Tuning a nanobody against an Acinetobacter single-stranded DNA-binding protein

The target, a single-stranded DNA-binding protein from an unclassified Acinetobacter: MIEALVSGKMLAKPTQKEGKNKKPFVLARVTAQSHNEDSVTVSVIAFNEDAQETLLKLDKGDLVSIAGKASPKLWEDLKGEKHSSLDLVANRVLTVFDATATNSQKAEGANV

The starting nanobody: EVQLVESGGGLVQAGGSLRLSCVASGILIEPEVLAWYRQPPGNERDWVATIMSIWKFYADSVKGRFTVSRDNAKNTLYLQMNSLEPEDTATYYCWDYDDDIWGQGTLVTVSS

Structure prediction before any mutation:
């Protein structure tokens, strides 16, 4: 079991496909930058309702932090190049918007 | 341009097995997230299974009976369906998350 916290940018709007009478999960792609690599694609699936709700507020380019169960993967594209990716089952999703909005409303001390 | 073509559907007796195939006729965006959905007659489309790299997720109604798998060399997604029941009767579709495209579907009929 690998638990990870990944910070990055949303590659596209999250996708939600409804199952029978419920919304079973949200899918998302996040790009995370590594110190030694340009970027790593993170494939995110969220079954947790709070995580789904938070992801659905996001758009392409939005900053996000996601905590969950992770599995690294190596794969080879059609050009023969090898790539690293990360699969993540989201337990918790945090956005800068939620943190900023909460702080601004609670810490509002000046109209300037 | 990516197109998805399902095959392997047909008439099968309850308790039987069937293997569906979904062949992609193009270059999928990697790493792929692929899924099976089904639409029972007169009902809405319902989620069956998702493959996300090494992880496989199943709807509760098929867990233990169905297995999703991927053959990267053949650009093919499979759904092995065992212990089929009349309630499994549906048109089965494959779906590619990144391109948001569906196949045309393959009909599975399970007779009692």
């Amino acid at each position: 079991m690998i638990e990870a916290l990944v910070s990055g940018k949303m590659l596209a709007k999250p996708t939600q496909k409804e199952g029978k009478n419920k919304k079973p999960f949200v899918l998302a792609r996040v790009t995370a930058q590594s110190h030694n690599e340009d970027s790593v694609t993170v494939s995110v699936i969220a079954f947790n309702e709070d995580a789904q709700e938070t992801l659905l507020k996001l758009d392409k380019g939005d900053l996000v932090s996601i905590a969950g169960k992770a599995s690294p993967k190596l794969w080879e594209d059609l050009k023969g190049e090898k790539h690293s990716s990360l699969d993540l089952v989201a337990n918790r999703v945090l956005t800068v918007f939620d943190a900023t909005a909460t702080n601004s409303q609670k810490a509002e001390g000046a109209n300037v | 341009e990516v197109q998805l073509v399902e095959s392997g559907g047909g008439l099968v007796q309850a308790g039987g097995s069937l293997r569906l195939s979904c062949v992609a006729s193009g270059i999928l965006i990697e790493p792929e997230v692929l899924a099976w959905y089904r639409q029972p007659p007169g009902n809405e489309r319902d989620w069956v299974a998702t493959i996300m790299s090494i992880w496989k997720f199943y709807a509760d109604s098929v867990k233990g009976r169905f297995t999703v798998s991927r053959d990267n060399a053949k650009n093919t997604l499979y759904l092995q369906m065992n212990s089929l029941e009349p309630e499994d009767t549906a048109t089965y579709y494959c779906w590619d998350y990144d391109d948001d495209i569906w196949g045309q579907g393959t009909l599975v009929t399970v007779s009692s």

The site lies mostly on the target's strands, with hydrophobic L27, I45 and V89 among charged K17, R29, K73 and D87. Residues are numbered sequentially along each chain, not by an antibody scheme. All structures and outcomes here are predictions, not laboratory measurements. Each trial changes the best binder so far, called the template.

What happens with F57P in CDR2 and D98Y in CDR3? The variant ranks far lower and has no reliable pose. In the template, F57 rests against target I45, F47 and V89, and D98 forms a salt bridge with target R29. Losing either could matter, and the pair cannot be separated.

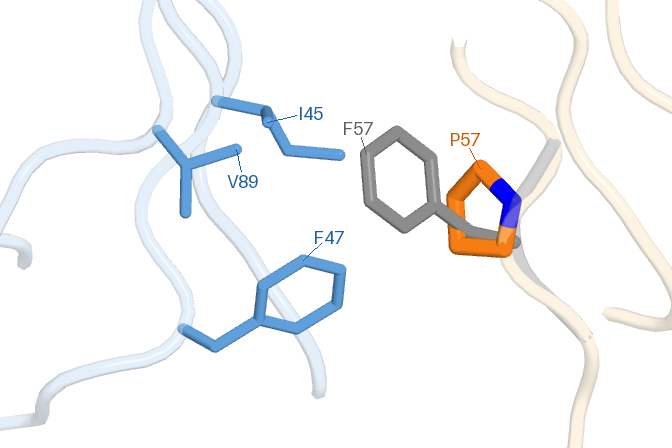
F57P, overlaid on the earlier pose beside target I45, F47 and V89, with the old side chain gray, the new one orange and target residues blue. Here and below, any dashes link polar atoms that lie close in one sampled model; the text follows the consensus of the predictions, so the two can differ.

How does Y97W in CDR3 fare? Predicted affinity is higher, and this becomes the template. Tyrosine lies against target T15, L27, A28 and R29, hydrogen-bonding to the R29 backbone. Tryptophan covers the same residues, reaches S43 and hydrogen-bonds to T15 instead. The larger ring probably fills this patch better, though CDR1 contacts also shift.

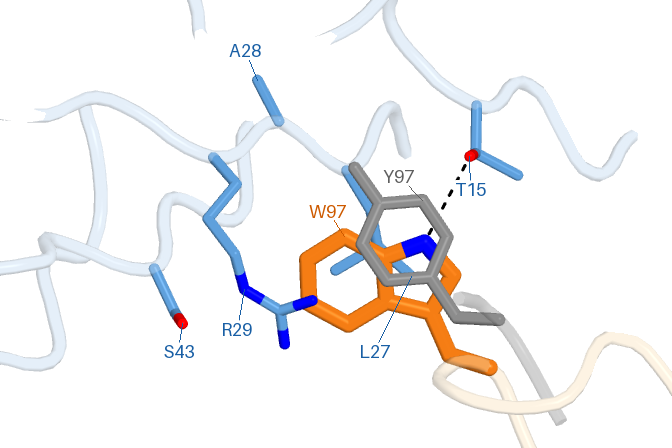
Y97W with target T15, L27, A28, R29 and S43.

What about I29R in CDR1 together with W97E? The pair is predicted to diminish binding greatly. The arginine loses isoleucine's contacts with target W75 and L78, while the glutamate keeps only target L27. Both replace hydrophobic packing with charge, and either could be responsible.

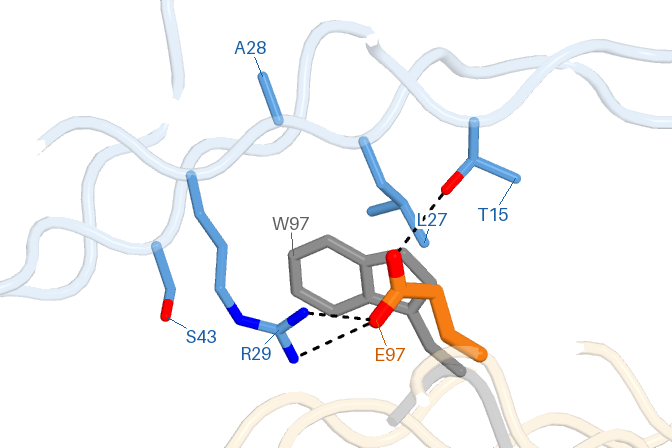
W97E with target T15, L27, A28, R29 and S43.

What do E32S in CDR1 and T50F in CDR2 do? They score below the template. E32 makes salt bridges with target R29 and K73 and a hydrogen bond to S43, though it sits near the negative D87. Serine makes no lasting contact. F50 packs against target F25, L27 and I45, where threonine only grazes the surface, so added packing does not guarantee a better design.

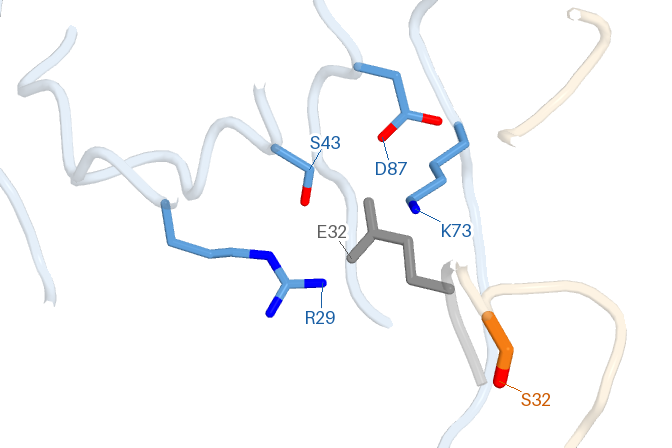
E32S with target R29, S43, K73 and D87.

And I29Y? Predicted affinity is about the same, so the template stays. Tyrosine keeps the contacts with target W75 and L78 and adds D77, while binder E32 stops packing against target K73.

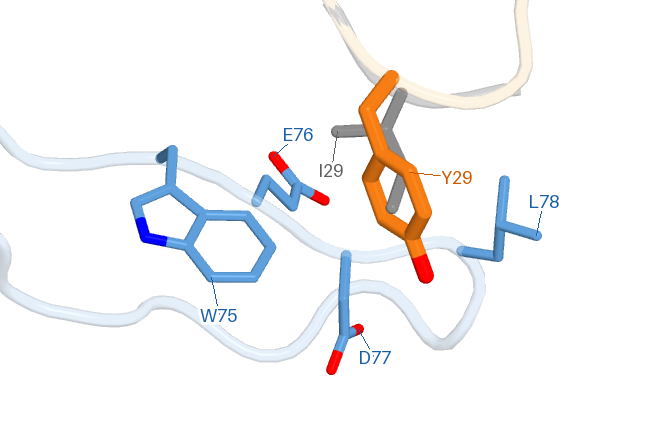
I29Y with target W75, E76, D77 and L78.

What comes of W55F in CDR2? It is predicted to boost binding and is carried forward. Both rings touch target K69, A70, S71, D87 and V89, so the local contacts do not explain the gain. The smaller ring may let the binder settle differently, since framework Y37 gains a hydrogen bond to the backbone of target K17.

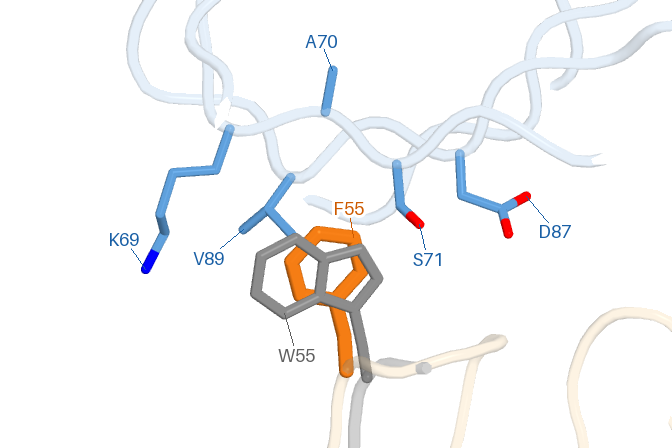
W55F with target K69, A70, S71, D87 and V89.

What is the effect of D98N? It ranks level with the template and is not kept. A hydrogen bond to target R29 replaces the salt bridge, suggesting that a neutral polar partner suits this arginine about as well as a charged one.

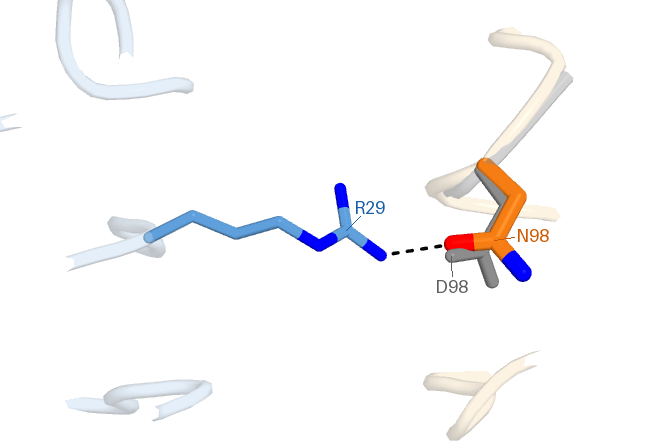
D98N with target R29.

How does I29Y do with F55 in place? Again, predicted affinity barely moves. Here isoleucine touches target L78 and tyrosine makes no persistent contact, so binder position 29 seems to contribute little.

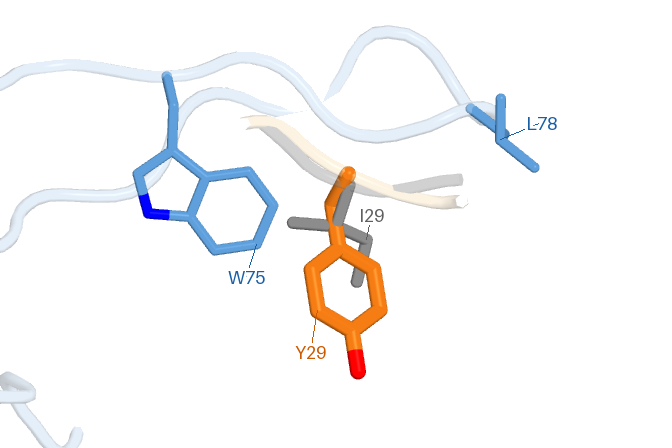
I29Y with target W75 and L78.

What about W97F? Predicted affinity is much lower. Phenylalanine still touches target T15 and L27 but loses A28, R29 and the hydrogen bond to T15. The Y37 bond to target K17 also disappears. An aromatic ring alone seems insufficient, probably because size and hydrogen bonding both count here.

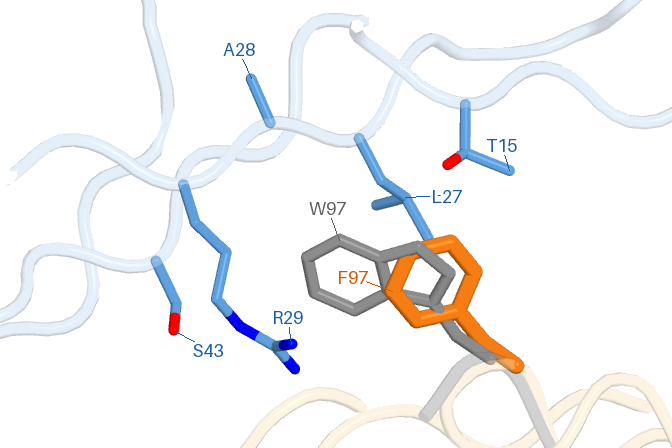
W97F with target T15, L27, A28, R29 and S43.

What happens when E32D joins D98N? The pair scores above the template and replaces it. The shorter D32 gives up glutamate's contact with target S43 and salt bridge with K73, but also avoids the like charge of D87. N98 hydrogen-bonds to target R29, and binder E30 and P31 now meet target W75. Since D98N alone made little difference, the gain likely comes from E32D or the combination, perhaps through reduced repulsion or a resettled CDR1.

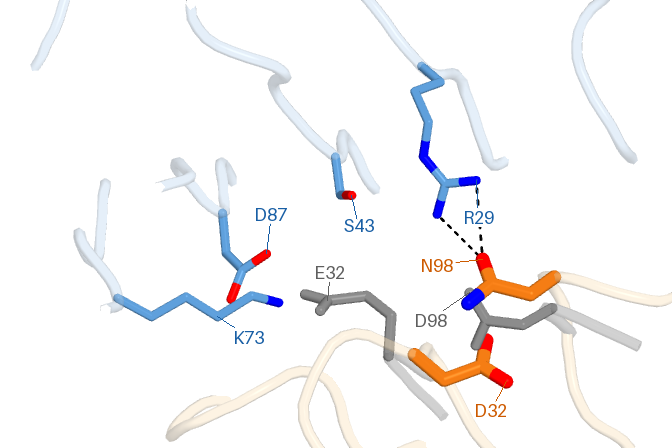
E32D and D98N with target R29, S43, K73 and D87.

How does I29R fare by itself? Its rank is essentially unchanged, and the template stays. Isoleucine has no stable contact here, and the arginine sits near the target's own positive R29. Binder D32 gains salt bridges with target R29 and K73, which may compensate. This tolerance points to W97E as the likelier problem in the earlier pair, although the template was different.

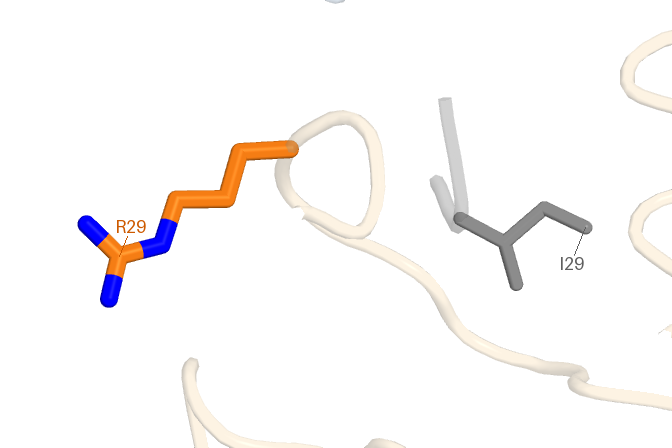
I29R, with the earlier binder overlaid on the new pose and no target residue near enough to draw.

What does the reversion W97Y do? It ranks lower. Tyrosine keeps target T15, L27 and R29 but loses A28, S43 and the hydrogen bond to T15. Tryptophan thus comes out ahead in two backgrounds, consistent with its broader coverage.

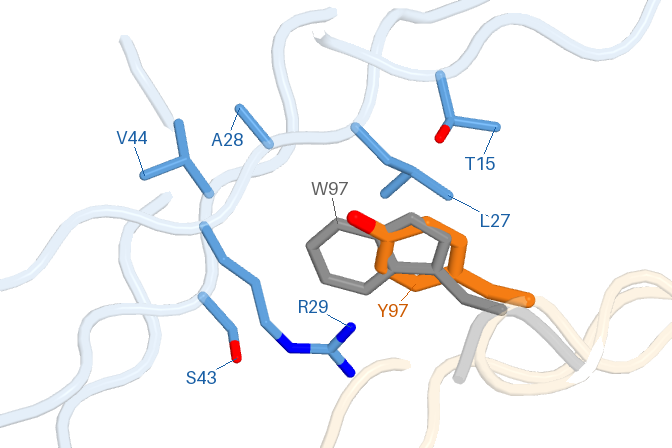
W97Y with target T15, L27, A28, R29 and S43.

What about M52E in CDR2? It scores far below the template, with no dependable pose. Methionine nestles against target S43, I45, D87 and L88. Glutamate would put a negative charge beside both hydrophobic residues and the negative D87, a plausible double penalty.

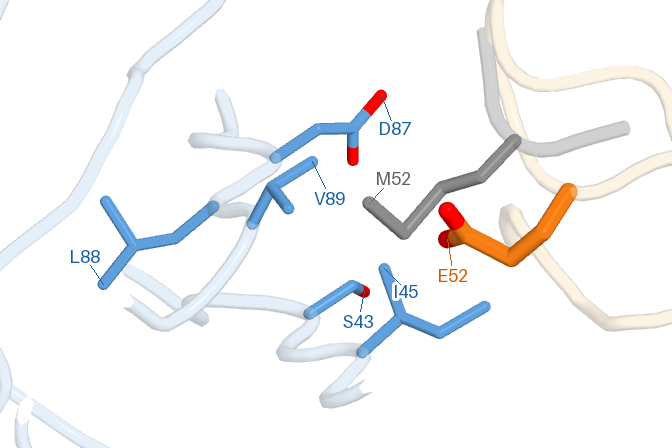
M52E with target S43, I45, D87, L88 and V89.

And F57R? This change is predicted to diminish binding. Arginine retains target F47 but loses I45 and V89, and binder W47 loses its own contact with target F47. New polar contacts from binder D32 and S53 apparently cannot replace that hydrophobic packing.

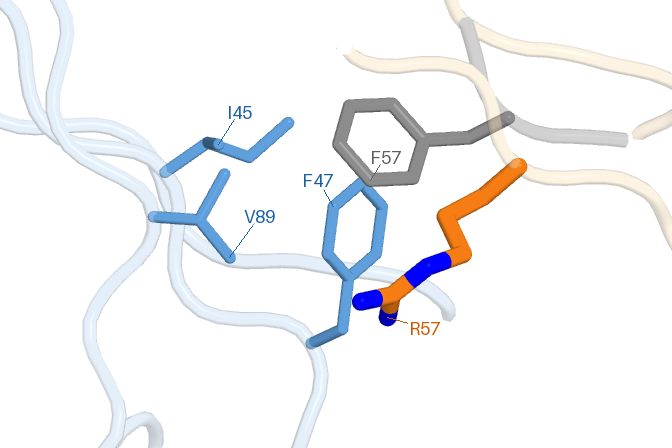
F57R with target I45, F47 and V89.

What follows from P31K in CDR1? Predicted affinity is lower. Lysine touches target W75 just as proline does, but binder L28 loses target D77 and L78, and binder E30 trades W75 for a backbone hydrogen bond to target K73. The loop may sit less well, or a positive charge may be unwelcome near K73.

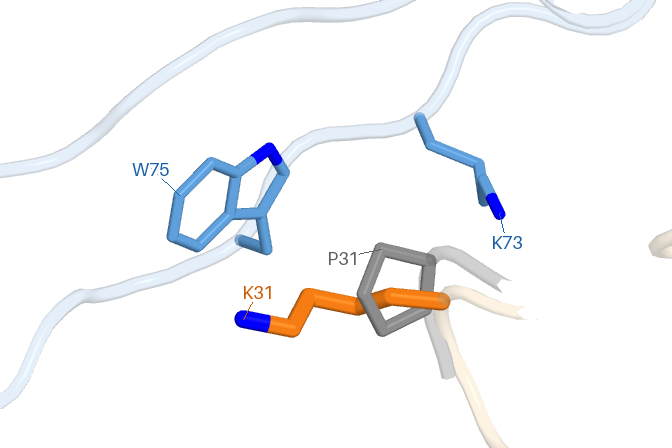
P31K with target K73 and W75.

How does P31N compare? It scores about even with the template and is not adopted. Asparagine keeps target W75 and adds packing and a hydrogen bond with K73. Proline therefore seems dispensable, and lysine's charge or length is the likelier cause of its drop.

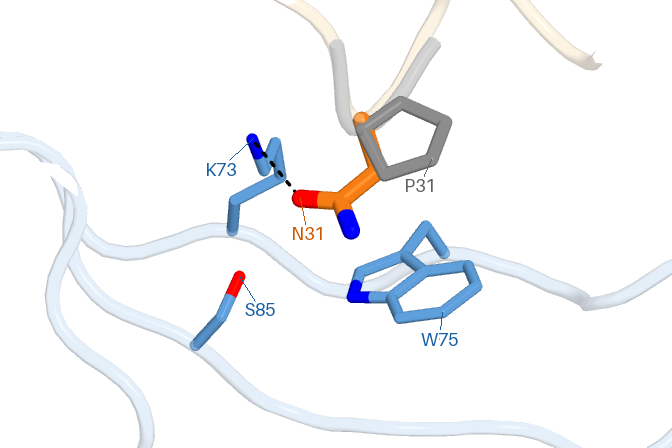
P31N with target K73, W75 and S85.

The best design carries E32D, W55F, Y97W and D98N. It ranks far higher than the start, and its interface is predicted with confidence.

Its sequence: EVQLVESGGGLVQAGGSLRLSCVASGILIEPDVLAWYRQPPGNERDWVATIMSIFKFYADSVKGRFTVSRDNAKNTLYLQMNSLEPEDTATYYCWDWNDDIWGQGTLVTVSS

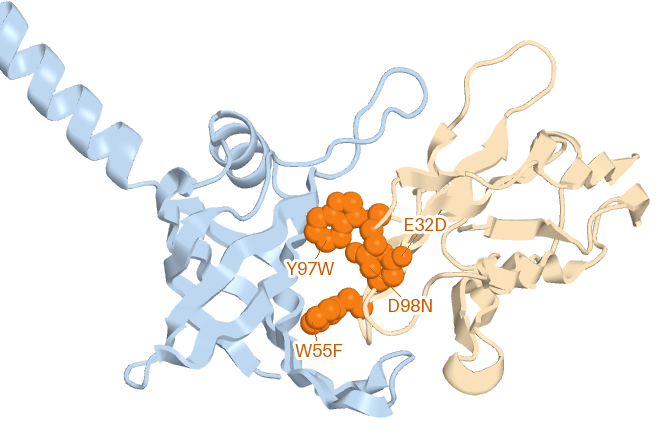
The final complex, with the target pale blue, the binder pale orange and side chains that differ from the start as orange spheres.

For this target, the predictions favor hydrophobic and aromatic side chains in CDR2 and CDR3. Binder position 97 does best as tryptophan, spanning target T15, L27, A28, R29 and S43. Position 52 suits methionine and position 57 phenylalanine, both against target I45, while position 55 prefers phenylalanine to tryptophan. Binder W47 against target F25 and F47, W95 against L27, the S53 hydrogen bond to D87 and the D100 salt bridge with K17 also support the modelled interface, though none was varied.

Around that core, the predictions favor D32 paired with N98, accept proline or asparagine at binder position 31, and tolerate tyrosine or arginine at 29. They argue against a smaller ring at 97, lysine at 31, and charged side chains in place of the packing at 52, 57 and probably 97.